# Designing a nanobody against a Clostridium HNH endonuclease

A valine on a short loop bearing two cysteines was the landmark of this site on the target, an HNH endonuclease from Clostridium.

Target sequence: MPRCEVCGKEHAEIHHVIHKSEGGIDLEINYKYLCSEHHRGKYGPHKNNKLDLQYKRELQKKLNTLFNKPYYSQTEMQMKLSINKSKAKKILKGLKMYKEGYKREDIIYNIMGKKNYDDLDFFHFNDFVALNLA

Starting nanobody: QVQLVETGGGLVQPGGSLRLSCTASGFTFSDYAMYWVRQAPGKGLEWLSGIGYDLNPPSYARSVKGRFTISRDNAKNTLYLQMNSLQPDDTAVYFCVKHGRDPYGFPSSEYWGQGTQVTVSS

Backbone model:
Amino acid sequence: MPRCEVCGKEHAEIHHVIHKSEGGIDLEINYKYLCSEHHRGKYGPHKNNKLDLQYKRELQKKLNTLFNKPYYSQTEMQMKLSINKSKAKKILKGLKMYKEGYKREDIIYNIMGKKNYDDLDFFHFNDFVALNLA
Amino acid sequence: QVQLVETGGGLVQPGGSLRLSCTASGFTFSDYAMYWVRQAPGKGLEWLSGIGYDLNPPSYARSVKGRFTISRDNAKNTLYLQMNSLQPDDTAVYFCVKHGRDPYGFPSSEYWGQGTQVTVSS
């Protein structure tokens, strides 16, 4: 049973980082486990737009880390996400298949609900740390 | 190798205060949620308080809310628990815990310290 990712409290609920209304797909990678307080409470992502955007940027960064090649076959994507063929086809629907496979950027874009959450200020924080360290 | 070392436990009189410290090594401390759990003699584990890496305020169990304050110093890789108005029922071994998920939700190992004894007695 997952604990809240914020505080470790038991009985966490599933939060869809990209909401279904935003084009979010029912995927484990799109889940965040949050207790009722941190999910639906005053400071949770449903009532705090800044936190909602933070979680979306985190998801996009997770996907960028997970998908580290420029192209993926359907089978390779299925293995990376631990998903069945039906879920994979849903992600790949409408994407161009190149000779090398599906583009990494297109896969991530569809998982992110067809939006880009690479905020330069937020991304600059992570890049800023990388630039300052190496 | 992940290590969590709790210090600051001891014997204290009712109404007294203690500050527990948990020094972490072997992982990127600032990336993980951390929490405190205690085990009183002959009892199960009780989650007390947790603090994340994000914008959310810390959370507390009802039994300690208003008396205990969790905090972290990411520069020192240290988690704290300030315990005020201590009562005999607070007597327990207190454990520092590293959450078993990283900030991106990938599975990671949950790690526990050895614990530090807190005894509240006249």

That valine, V6, packed against the binder's A33 and shared a backbone hydrogen bond with its G52. Binder residues Y35, W47 and H99 gathered around the same loop, while CDR2 and CDR3 reached the neighboring helices. Numbering runs sequentially along each chain, with no antibody scheme applied.

Each candidate was built from the best design so far, the incumbent, and compared with it. All structures and outcomes here were computed, and none was tested experimentally.

Candidate 1. In predicted binding, D54L/P57L was a step backward from the starting design. In CDR2, D54 had hydrogen-bonded to target Y55, while P57 had rested against target Y43 and bonded through its backbone to target H38. The variant could not be placed reliably. Leucine lacks both aspartate's polar group and proline's rigidity, so either substitution could have been responsible.

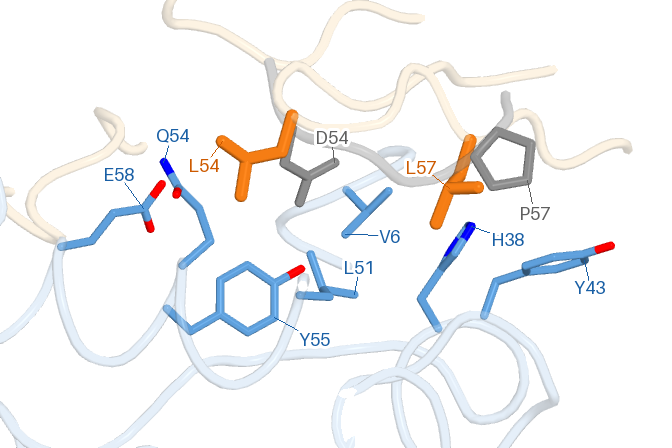
D54L/P57L near target H38, Y43, L51 and Y55, with old side chains gray, new ones orange and target residues blue. The close-ups each come from a single predicted structure, whose polar contacts are dashed; the text follows the consensus of the predictions, so the two can differ.

Candidate 2. The modeled interaction of L55I/N56A gained strength over the incumbent. In CDR2, L55 had packed against target K50 and L51, and N56 had hydrogen-bonded to target Y55. Afterward, I55 only grazed target N48 and L51, and A56 brushed target V6, H38 and Y43. These lighter contacts did not explain the gain. Both substitutions were carried forward.

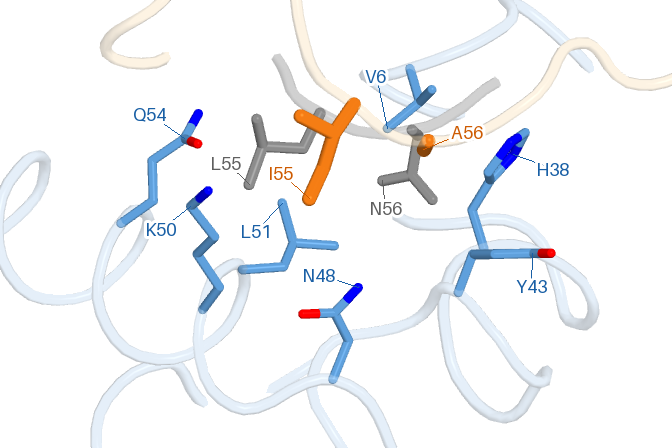
L55I/N56A beside target V6, H38, K50 and L51.

Candidate 3. Modeling suggested that, upon Y35K/P103Y, the binder lost much of its affinity. Y35 in CDR1 had lain against target R3, C7 and G8, whereas P103 in CDR3 had only skimmed target K32 and E58. No dependable pose emerged. Replacing an aromatic ring with a positive charge beside an arginine may have hurt, as may the added bulk at 103.

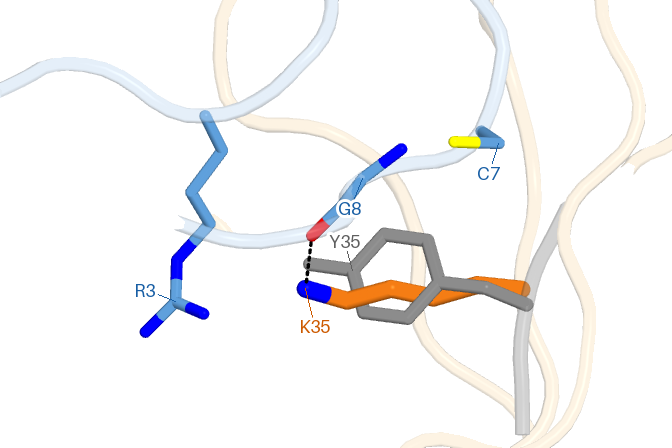
Y35K beside target R3, C7 and G8.

Candidate 4. P58L/Y104I was a large step backward in computed binding. Y104 in CDR3 had leaned on target E58 and K61, hydrogen-bonding to the lysine, while P58 in CDR2 had hardly reached target E37. The new arrangement was uncertain. Isoleucine offers neither tyrosine's flat ring nor its hydroxyl, though removing the proline might also have loosened CDR2.

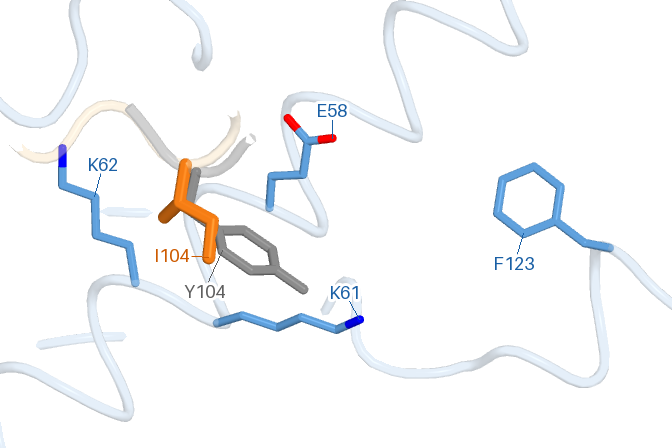
Y104I beside target E58, K61 and K62.

Candidate 5. The predicted interaction of G52D/H99N was far weaker than the incumbent's. G52 in CDR2 and H99 in CDR3 had hydrogen-bonded to the target backbone at V6 and C4, respectively. No trustworthy complex was obtained. Aspartate may have crowded the close approach that glycine allowed, or the shorter asparagine may have missed histidine's partner.

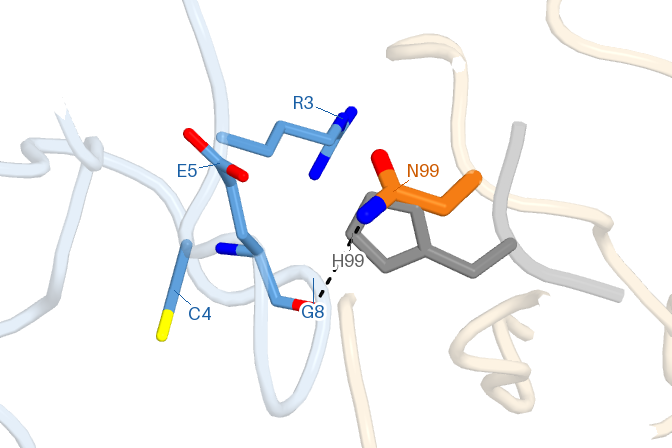
H99N beside target R3, C4, E5 and G8.

Candidate 6. With I55K/P103N, the binder's modeled affinity fell sharply. Both original residues had made only glancing contact, I55 with target N48 and L51, and P103 with target K32 and E58. With the variant's position unresolved, such faint contacts could not account for so large a loss.

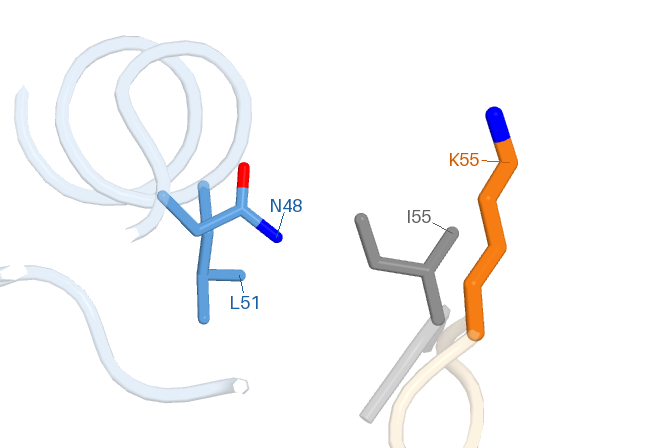
I55K beside target N48 and L51.

Candidate 7. For predicted binding, A33R/A56P was a major setback. A33 in CDR1 had nestled against target V6, which A56 in CDR2 also touched lightly. The variant found no convincing placement. Arginine may have been too large for the space beside the valine, and proline could have distorted CDR2.

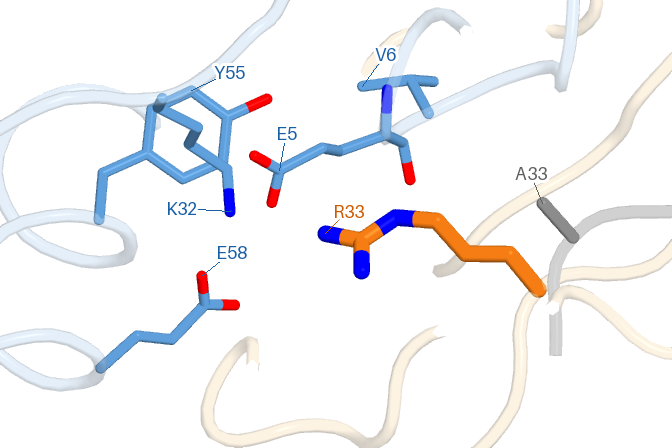
A33R beside target E5, V6 and K32.

Candidate 8. The computed interaction of D54F/S59N gained a great deal of strength over the incumbent. Binder position 54 exchanged its hydrogen bond to target Y55 for packing against target L51 and Q54. Further along CDR2, N59 stayed against target C7 but lacked serine's bond to target E37. Covering a partly nonpolar helix face with a ring was a plausible benefit, although neither substitution was tried alone. Both were kept.

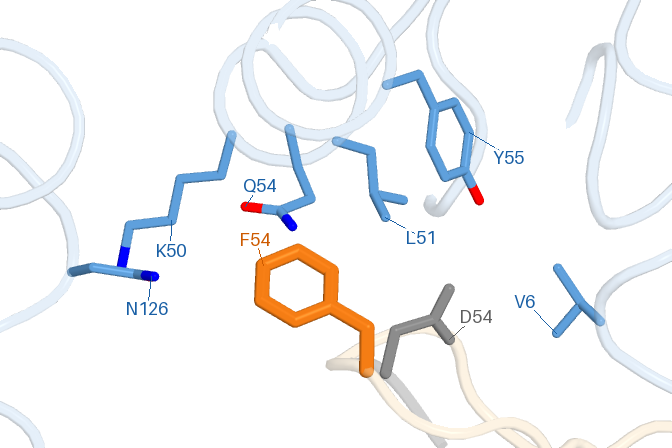
D54F beside target L51, Q54 and Y55.

Candidate 9. Modeling suggested that the binder gained affinity upon R101N/E110P. In CDR3, R101 had touched target E5 but sat near the like charge of target K62. Neutral N101 kept the E5 contact, added a hydrogen bond to it and presumably relieved the repulsion. Position 110 had no lasting target contact before or after, though proline might have reshaped the loop. Binder P103 also settled against target E58, and binder F106 moved from target K62 to L66. This became the incumbent.

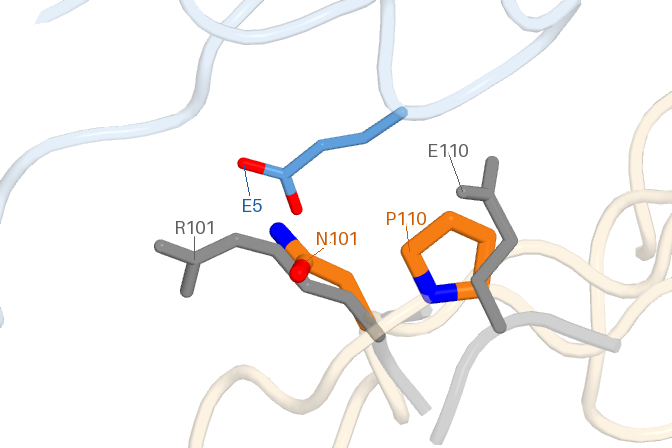
R101N/E110P shown with target E5.

Candidate 10. In expected binding, I55G/N59S was a step back. I55, by now packed against target K50 and L51, gave way to a glycine that merely brushed target Y43. S59 recovered the hydrogen bond to target E37, but binder P57 lost its backbone bond to target H38. Reduced packing and a more flexible CDR2 may have outweighed the restored bond.

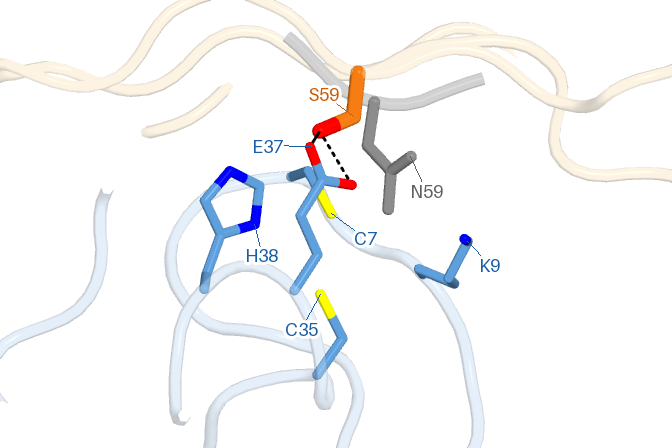
N59S beside target C7, E37 and H38.

Candidate 11. The modeled interaction of I55L/F106Y lost considerable strength against the incumbent. L55 sat more loosely on target K50 and L51 than isoleucine had. In CDR3, Y106 held on to target L66 and added a hydrogen bond to the backbone of target K80, yet binder Y53 lost its bond to target K32. The new bond may have come at the expense of fit elsewhere.

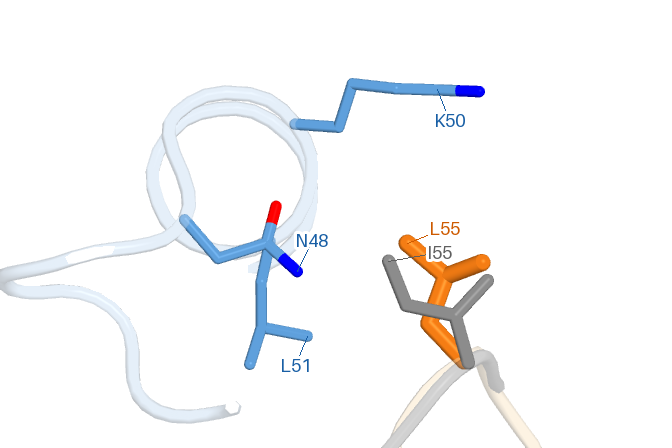
I55L beside target N48, K50 and L51.

Candidate 12. Upon I51T/N59R, the binder was predicted to lose much of its affinity. In CDR2, I51 had made slight contact with target V6 and C7, and N59 had rested on that cysteine. The variant's pose was unreliable. Arginine might have been crowded or repelled near target K9, or threonine might have weakened the support beneath CDR2.

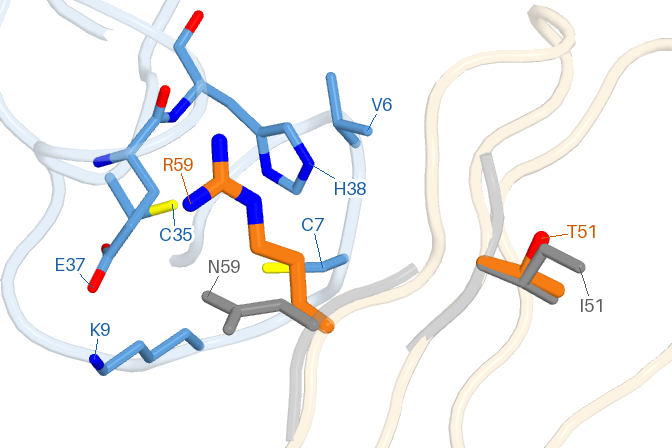
I51T/N59R laid onto the earlier design's pose, near target V6, C7, K9 and E37.

Candidate 13. In predicted binding, Y104F/F106L was neither a gain nor a loss. F104 packed against target E58 and K61 as tyrosine had, suggesting that the hydroxyl was dispensable. Nearby in CDR3, the smaller L106 kept only a light touch on target L66. The incumbent stayed in place.

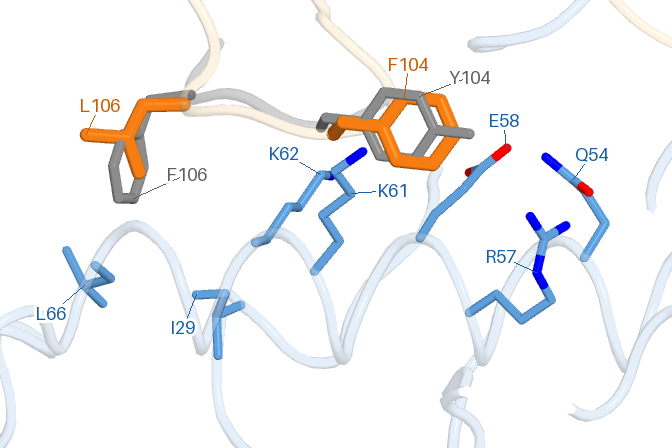
Y104F/F106L beside target E58, K61 and L66.

Candidate 14. The computed interaction of A33L/G52E weakened greatly against the incumbent. Both original residues had met target V6, A33 through packing and G52 through a backbone hydrogen bond. No clear binding geometry emerged. As in candidates 5 and 7, larger side chains at these positions may have kept the binder from closing on the valine.

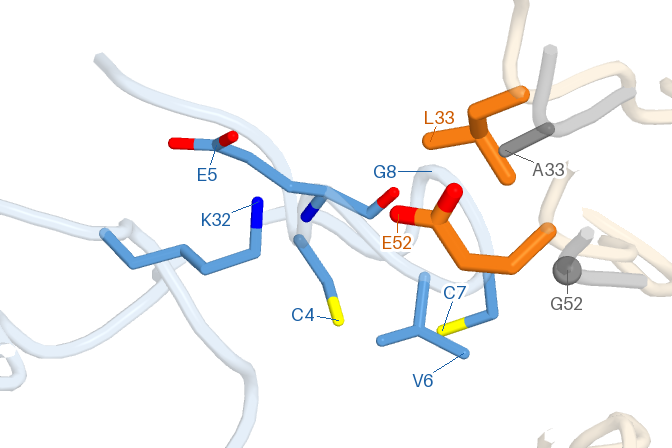
A33L/G52E beside target E5, V6 and C7.

Candidate 15. Modeling indicated a steep loss of affinity upon Y53T/N101R. Y53 in CDR2 had hydrogen-bonded to target K32 and E58, and N101 to target E5, but neither replacement held a steady contact. Binder P103 and Y104 also left target E58, and Y104 left target K61. New contacts, from binder Y104 and F106 to target T65 and E28 respectively, apparently did not compensate.

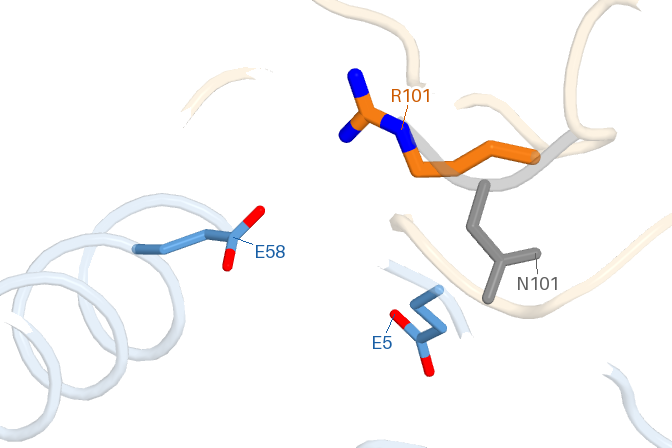
N101R shown with target E5 and E58.

Candidate 16. I55K/A56V was a step backward in modeled binding. K55 gave up isoleucine's packing on target K50 and L51 without finding another stable partner, while V56 skimmed target V6, H38 and Y43 much as alanine had. Lysine probably suited this nonpolar and positively charged patch poorly, though valine's effect was not isolated.

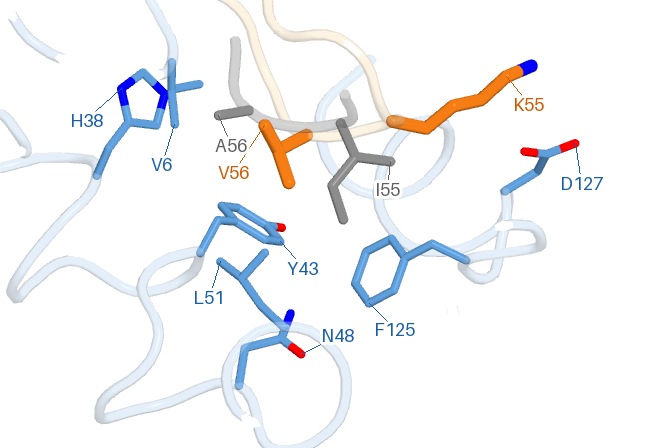
I55K/A56V beside target V6, H38, Y43 and L51.

The best design was candidate 9, which carried D54F/L55I/N56A/S59N/R101N/E110P. It was predicted to bind far better than the starting nanobody, and its interface was modeled with confidence.

Final nanobody: QVQLVETGGGLVQPGGSLRLSCTASGFTFSDYAMYWVRQAPGKGLEWLSGIGYFIAPPNYARSVKGRFTISRDNAKNTLYLQMNSLQPDDTAVYFCVKHGNDPYGFPSSPYWGQGTQVTVSS

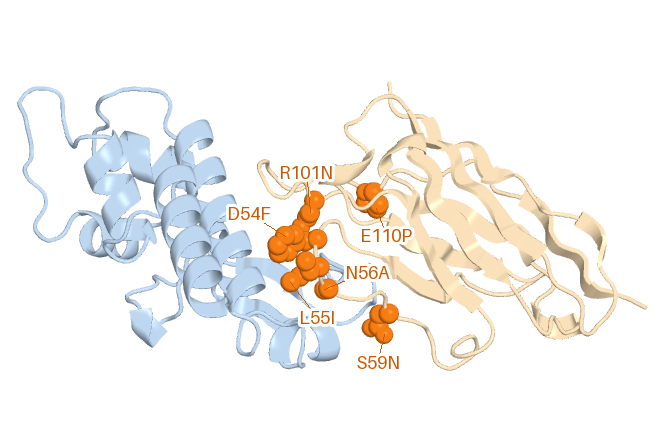
The final complex, with the target pale blue, the binder pale orange and side chains that differ from the start as orange spheres.

Against this target, the predictions favored a close fit around its V6 loop. On the binder, that meant small residues at 33 and 52, aromatic rings at 35 and 47, and histidine at 99 reaching the target backbone. Along the helices, they favored binder Y53 bridging target K32 and E58, and hydrophobic F54 and I55 over target L51, followed in CDR2 by a small A56, a rigid P57 and a neutral N59. In CDR3, the preferred combination had a neutral hydrogen-bonding residue at 101 facing target E5, proline at 103, a ring at 104 against target E58 and K61, and a nonpolar side chain at 106.

The predictions disfavored candidates that added bulk beside target V6, placed positive charge at binder positions 35, 55, 59 or 101, or removed the rings at 53 or 104. Because substitutions came in pairs, these preferences remained inferences about individual positions. An extra hydrogen bond did not improve predicted binding when established contacts were lost along with it.